The target was UDP-N-acetylglucosamine kinase from Cyanophyceae: MPILTIIAGANGSGKSTLTKRIAGDISLIDPDAIAKEIDPLNPSSAAIAAARQALILCQQYTRAEQSFTIETTLAGNTYLNLMREVKQRGWTVELIYIGIDNPNINVLRVGDRVTLGGHDVPRFDILRRYERSLNNLIKAAKIVDKLTLYDNSTSAGHQLVAIRDREQTTLYMQELPGWLDRSNLNL

The starting design was a 64-residue minibinder: MSNKLANLSEEEAEELEKGFKEFLKKKAKKSGNEEFIEDIDVDEFIDLLDENALKLFVEFLKSR

The site on the target comprised a hydrophobic helical face (Ala47, Ile48, Ala51 and Leu55), a polar region around Asn11, Lys15, Asp32 and the Thr73–Gly76 loop, and a helix presenting nonpolar Val121, Pro122 and Phe124 beside Arg128, Arg129 and Arg132. All structures were modeled, so every effect on binding is a prediction rather than a measurement.

In round 1, Glu51→Ile in binder helix 4 outperformed the starting design in silico and became the current lead. Glutamate had formed a hydrogen bond with target Asn11 and a salt bridge with Lys15, but also lay against Asp32. Isoleucine gave up both bonds, rested on Asp32 and hydrogen-bonded to it through its own backbone. Removing a negative charge beside that aspartate may have outweighed the losses.

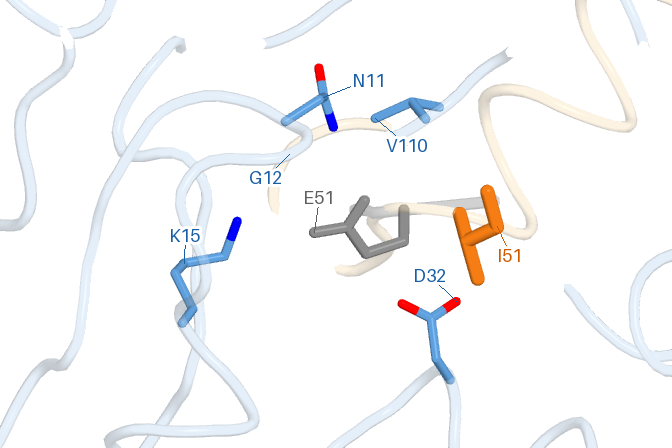
Glu51→Ile, with the old side chain in gray, the new one in orange, and target residues including Asn11, Lys15 and Asp32 in blue. In every panel, a dashed line is a polar contact in that particular model; the text follows the consensus of the predictions, so the two can differ.

Round 2 introduced Ile40→Glu in a binder loop and underperformed the current lead by a wide margin. Isoleucine had made no consistent target contact, and the variant could not be placed reliably, so contacts did not explain the result. The charge may have disturbed the binder's own fold.

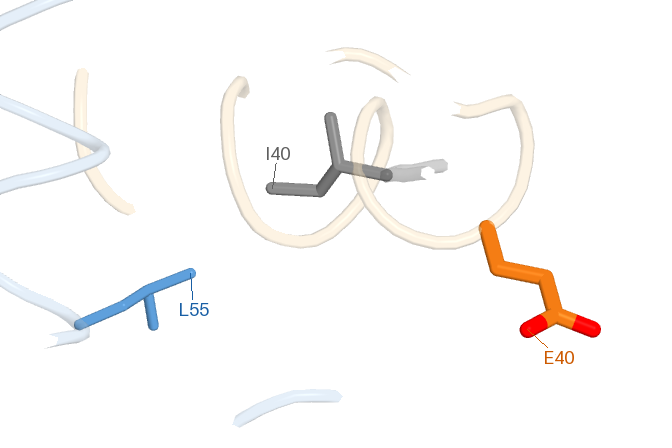
Ile40→Glu near target Leu55, with the variant overlaid on the earlier pose.

Round 3 combined Ser31→Gln in helix 1 with Ile46→Tyr in helix 3; the pair outperformed the current lead in silico and was kept. Gln31 hydrogen-bonded to the backbone of target Ser45, whereas serine had lacked a stable partner. Tyr46 preserved isoleucine's contacts with target Arg129 and added a hydrogen bond to Asp125. Longer polar side chains plausibly helped through their reach, but neither change was tested alone.

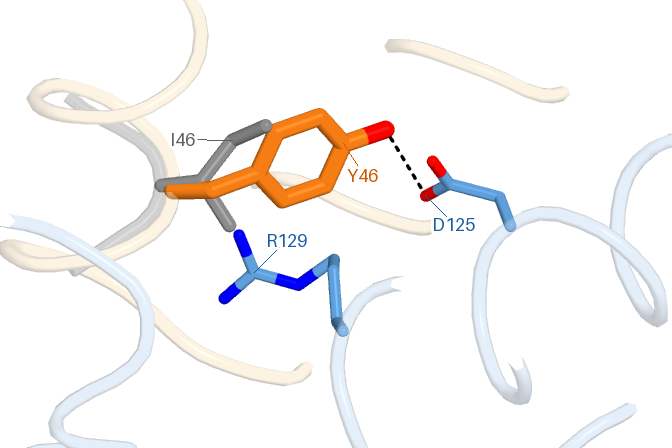
Ile46→Tyr with target Asp125 and Arg129.

With Leu49→Tyr in helix 3, round 4 underperformed severely. Leucine had sat against target Pro31, Asp32, Ala47 and Ala51. Tyrosine exchanged Asp32 and Ala51 for Ala35 and Ala50, and neighboring binder Asp50 lost its hydrogen bond to target Asn11. The ring was probably too bulky for this space.

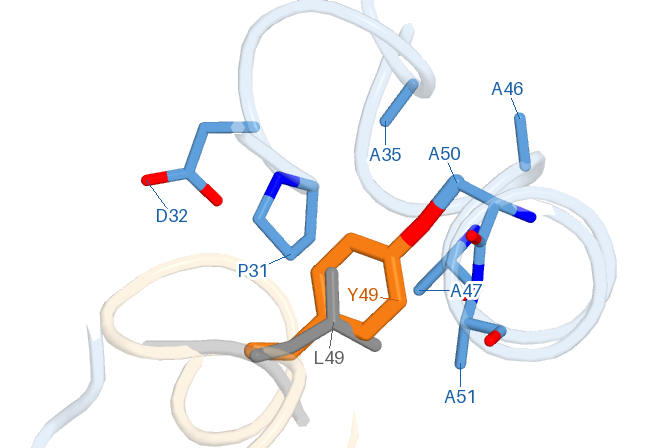
Leu49→Tyr among target Pro31, Asp32, Ala35, Ala47, Ala50 and Ala51.

Phe36→Met in helix 2 underperformed in round 5. Phenylalanine had covered target Ile48, Ala51, Arg52 and Leu55, while methionine reached only Ile48 and Arg52. A flexible chain appeared to cover this helical face less well than a flat ring.

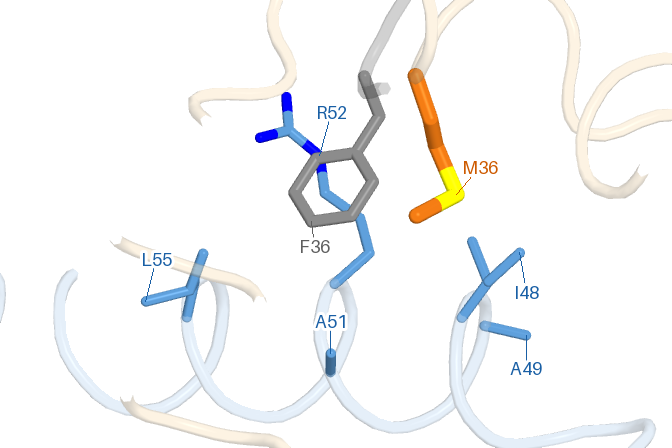
Phe36→Met against target Ile48, Ala51, Arg52 and Leu55.

In round 6, Asn33→Leu in helix 2 outperformed the current lead in silico and was carried forward. Asparagine had touched target Ile48 and hydrogen-bonded to Arg52. Leucine lost that bond but lay against both Ile48 and Ala49, suggesting that nonpolar coverage was worth more here.

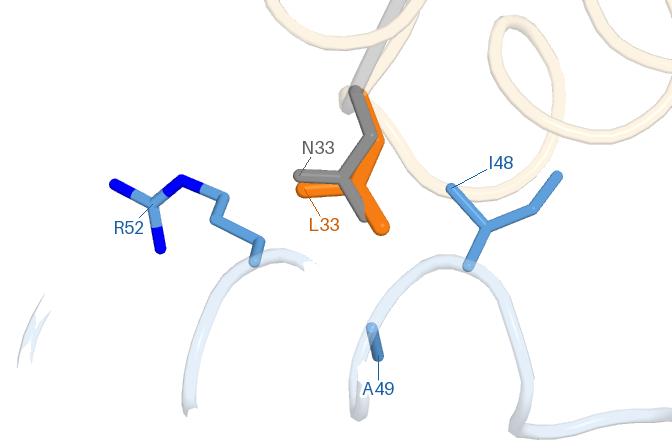
Asn33→Leu with target Ile48, Ala49 and Arg52.

Round 7 paired Leu49→Asp with Asn52→Val in helix 4 and greatly underperformed. Asp49 gave up leucine's nonpolar contacts and brought a negative charge close to target Asp32. Val52 still touched target Pro43 and Ser44 but lacked asparagine's hydrogen bonds to Asp32 and Ser44, and the binder shifted on the target. Charge repulsion was a plausible cause, although the two effects could not be separated.

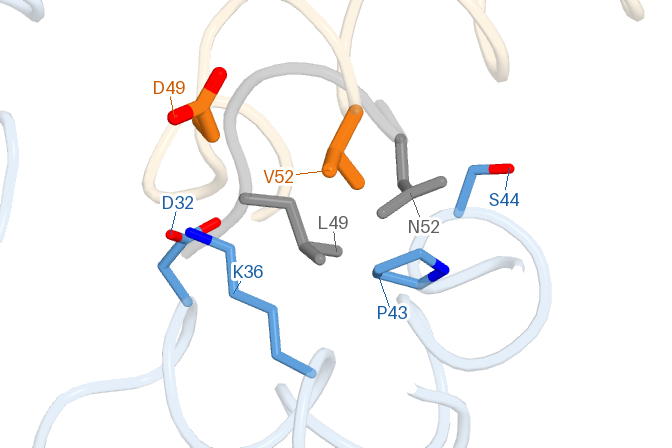
Leu49→Asp and Asn52→Val near target Asp32, Pro43 and Ser44, with the earlier binder overlaid on the new pose.

The round 8 change, Phe36→Tyr, underperformed in silico. Tyrosine met the same target residues as phenylalanine, so its own contacts offered no explanation. The hydroxyl may have been poorly accommodated on a largely nonpolar surface. Elsewhere, binder Ala6 and Leu8 lost contact with target Phe124 and Val121, respectively.

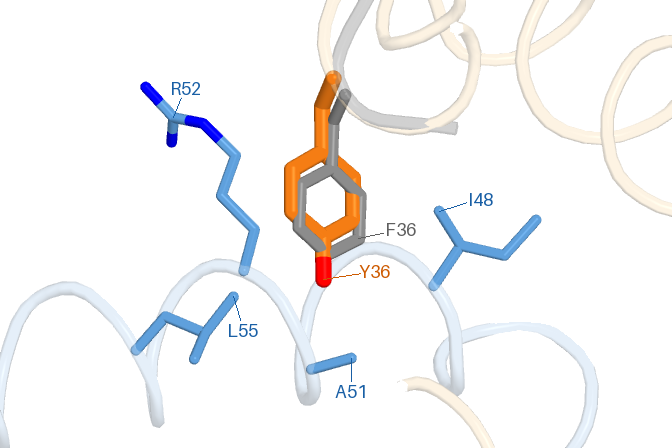
Phe36→Tyr against target Ile48, Ala51, Arg52 and Leu55.

In round 9, Asp47→Val in helix 3 and Asp50→Tyr in the following loop together underperformed by a large margin. Asp47 had hydrogen-bonded to target Thr72 and the backbones of Leu74 and Thr78. Asp50 had formed a hydrogen bond with target Asn11 and a salt bridge with Lys15. The variant had no dependable modeled placement, suggesting that at least one aspartate helped anchor the binder in this polar region.

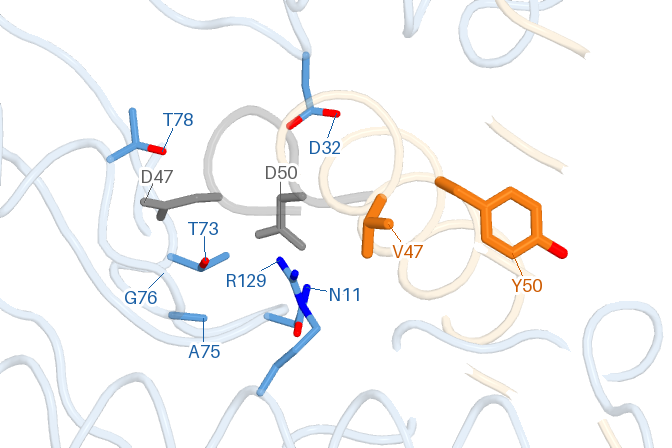
Asp47→Val and Asp50→Tyr overlaid on the earlier pose, near target Asn11, Asp32, Thr73 and Thr78.

Round 10 tested Phe45→Leu in helix 3, which underperformed. The ring had rested on target Ala47, Ile48 and Ala51, whereas leucine held no lasting contact with the target. The smaller side chain probably fell short of the hydrophobic face.

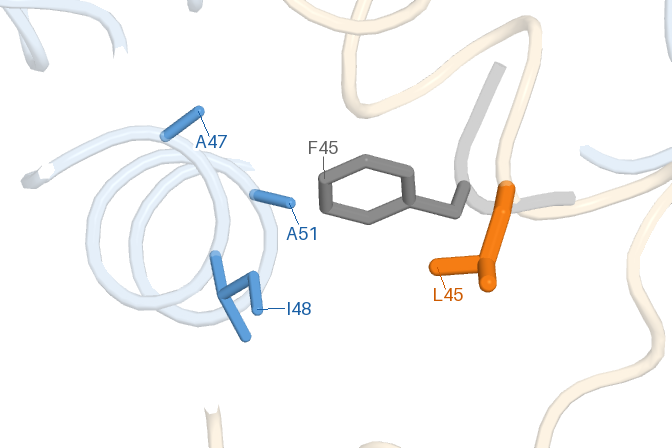
Phe45→Leu with target Ala47, Ile48 and Ala51.

Leu61→His, in helix 4, underperformed the current lead in round 11. Leucine had spanned target Val114, Val121 and Pro122, of which histidine retained only Pro122. The more polar imidazole was likely a poor match for this aliphatic patch.

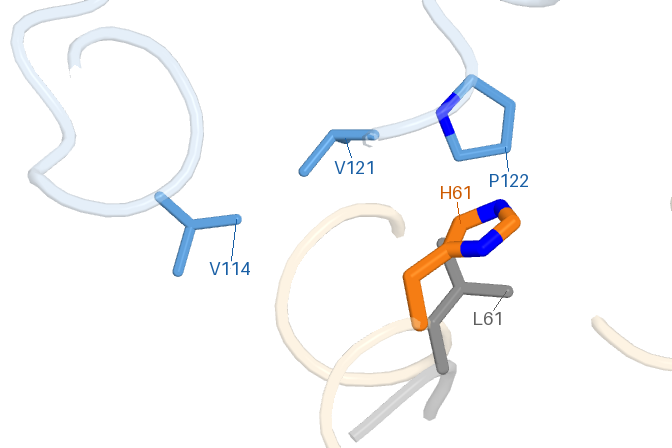
Leu61→His with target Val114, Val121 and Pro122.

In round 12, Asn52→Asp underperformed in silico. Aspartate stayed against target Pro43 and Ser44 but lost the side-chain hydrogen bonds to Asp32 and the Ser44 backbone. Since the shape hardly changed, the likely cost lay in replacing a hydrogen-bond donor with a negative charge beside Asp32.

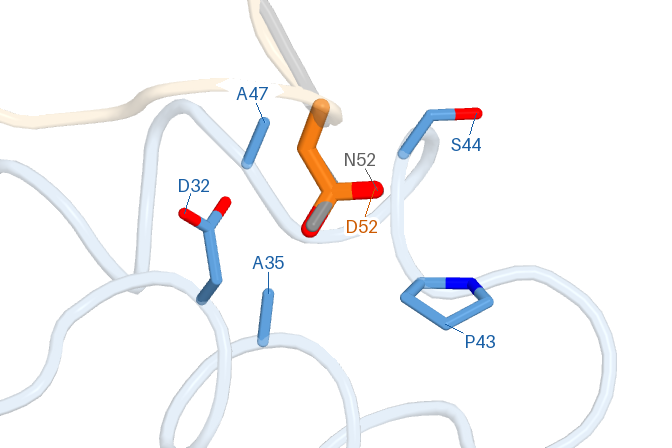
Asn52→Asp near target Asp32, Pro43 and Ser44.

With Leu49→Ala, round 13 outperformed the current lead in silico and replaced it. Alanine only grazed target Pro31, Asp32, Ala47 and Ala51, all of which leucine had contacted. Nearby, binder Asp43 gained contact with target Ala75 and Arg132, and binder Asp47 traded a hydrogen bond to target Thr72 for one to Thr78. A small side chain may have let helix 3 settle more favorably, consistent with the poor result for tyrosine.

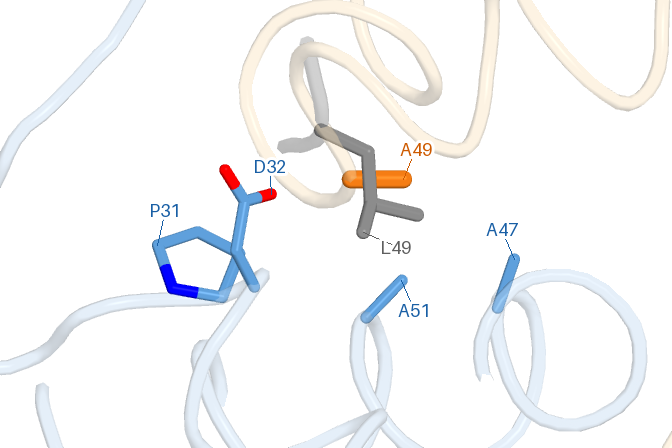
Leu49→Ala with target Pro31, Asp32, Ala47 and Ala51.

Round 14 introduced Phe36→Ser and underperformed. Serine kept contact with target Arg52 but no longer reached Ile48 or Ala51. Together with the methionine and tyrosine results, this suggested a preference for a broad, wholly nonpolar ring.

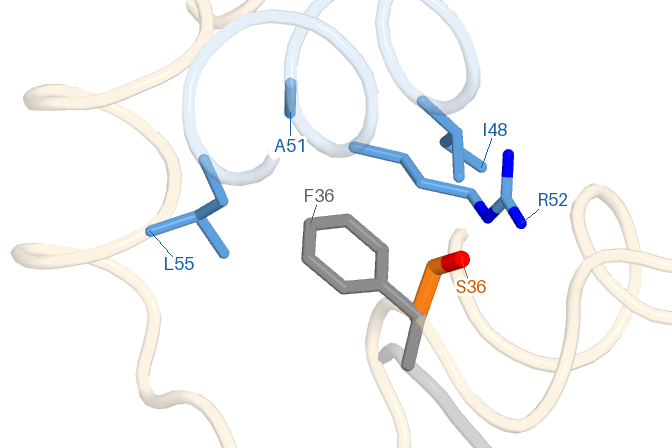
Phe36→Ser with target Ile48, Ala51, Arg52 and Leu55.

Asn52→Gly roughly matched the current lead in round 15 and was not kept. In this background, asparagine lay against target Ser44 and Ala47 without its earlier hydrogen bonds; glycine made only a backbone hydrogen bond to target Asp32. The side chain seemed dispensable here, pointing to charge as aspartate's probable drawback.

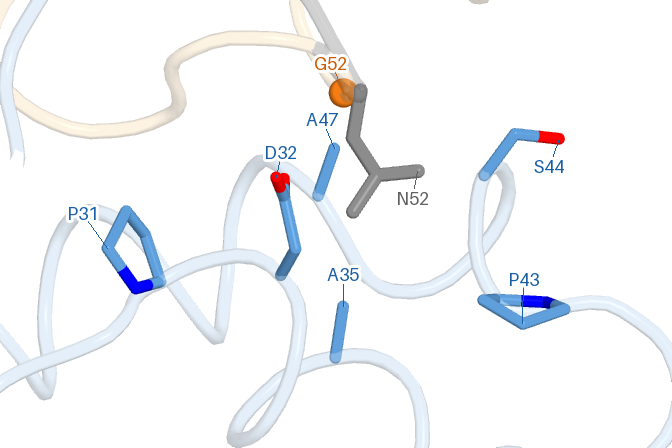
Asn52→Gly near target Asp32, Ser44 and Ala47.

In round 16, Leu33→Tyr performed about level with the current lead, and leucine stayed. Tyrosine maintained the contacts with target Ile48 and Ala49 and also touched Arg52. Either side chain apparently covered the nonpolar surface adequately, with no evident benefit from the extra reach.

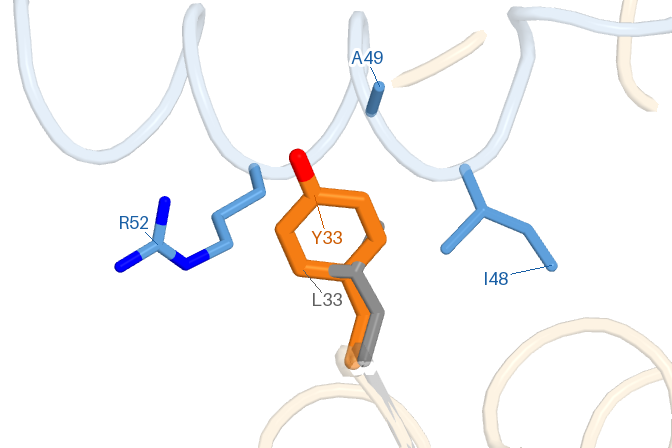
Leu33→Tyr with target Ile48, Ala49 and Arg52.

The round 17 change, Ala49→Glu, underperformed in silico. Glutamate pressed against target Ala47 and Ala51, which alanine had scarcely reached, and hydrogen-bonded to the Ala51 backbone. However, binder Glu17 lost its salt bridges to target Arg129 and Arg132. Added bulk, perhaps compounded by charge, may have unsettled the wider interface.

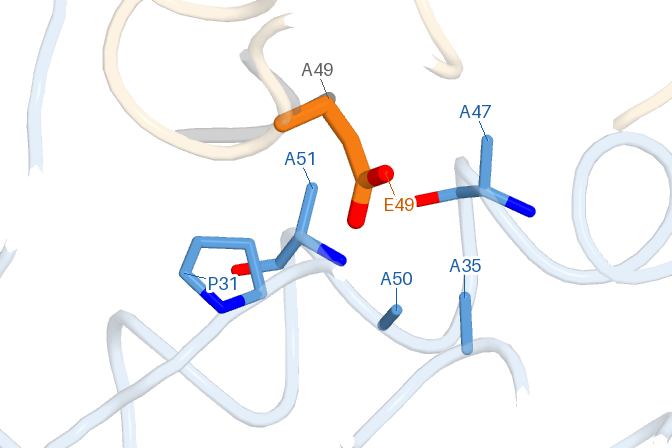
Ala49→Glu among target Pro31, Ala35, Ala47, Ala50 and Ala51.

The best design overall came from round 13 and carried Ser31→Gln, Asn33→Leu, Ile46→Tyr, Leu49→Ala and Glu51→Ile. It far outperformed the starting design in silico, and its interface was predicted with confidence.

Its sequence was: MSNKLANLSEEEAEELEKGFKEFLKKKAKKQGLEEFIEDIDVDEFYDLADINALKLFVEFLKSR

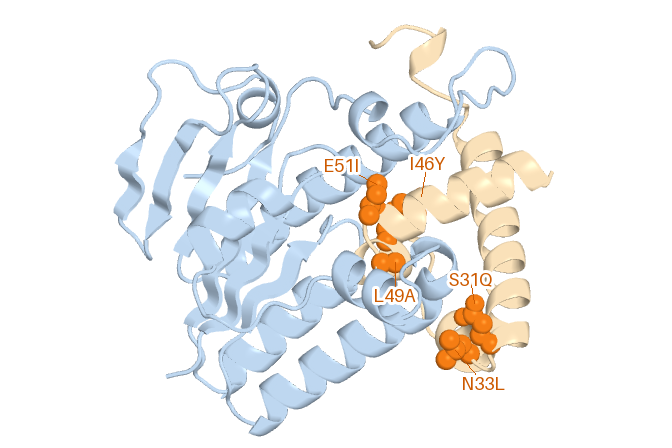
The whole final complex, with the target in pale blue, the binder in pale orange and the changed side chains as orange spheres.

Overall, the predictions favored nonpolar coverage of the target face around Ile48, using phenylalanine at binder positions 36 and 45 and leucine or tyrosine at 33. They also favored leucine over histidine at binder position 61, against target Val114, Val121 and Pro122. Polar anchoring appeared to come from binder Asp47 and Asp50, tested only together, while binder Glu17 and Asp43, never varied, paired with the target's arginine cluster. Binder Gln31 and Tyr46 were favored as a pair, offering hydrogen bonds to target Ser45 and Asp125.

Near target Asp32, the predictions favored a small residue such as alanine at binder position 49, an uncharged one such as isoleucine at 51, and asparagine or glycine at 52. They argued against acidic side chains at those three positions, bulk at 49, and glutamate in place of binder Ile40, even though that isoleucine made no consistent contact with the target.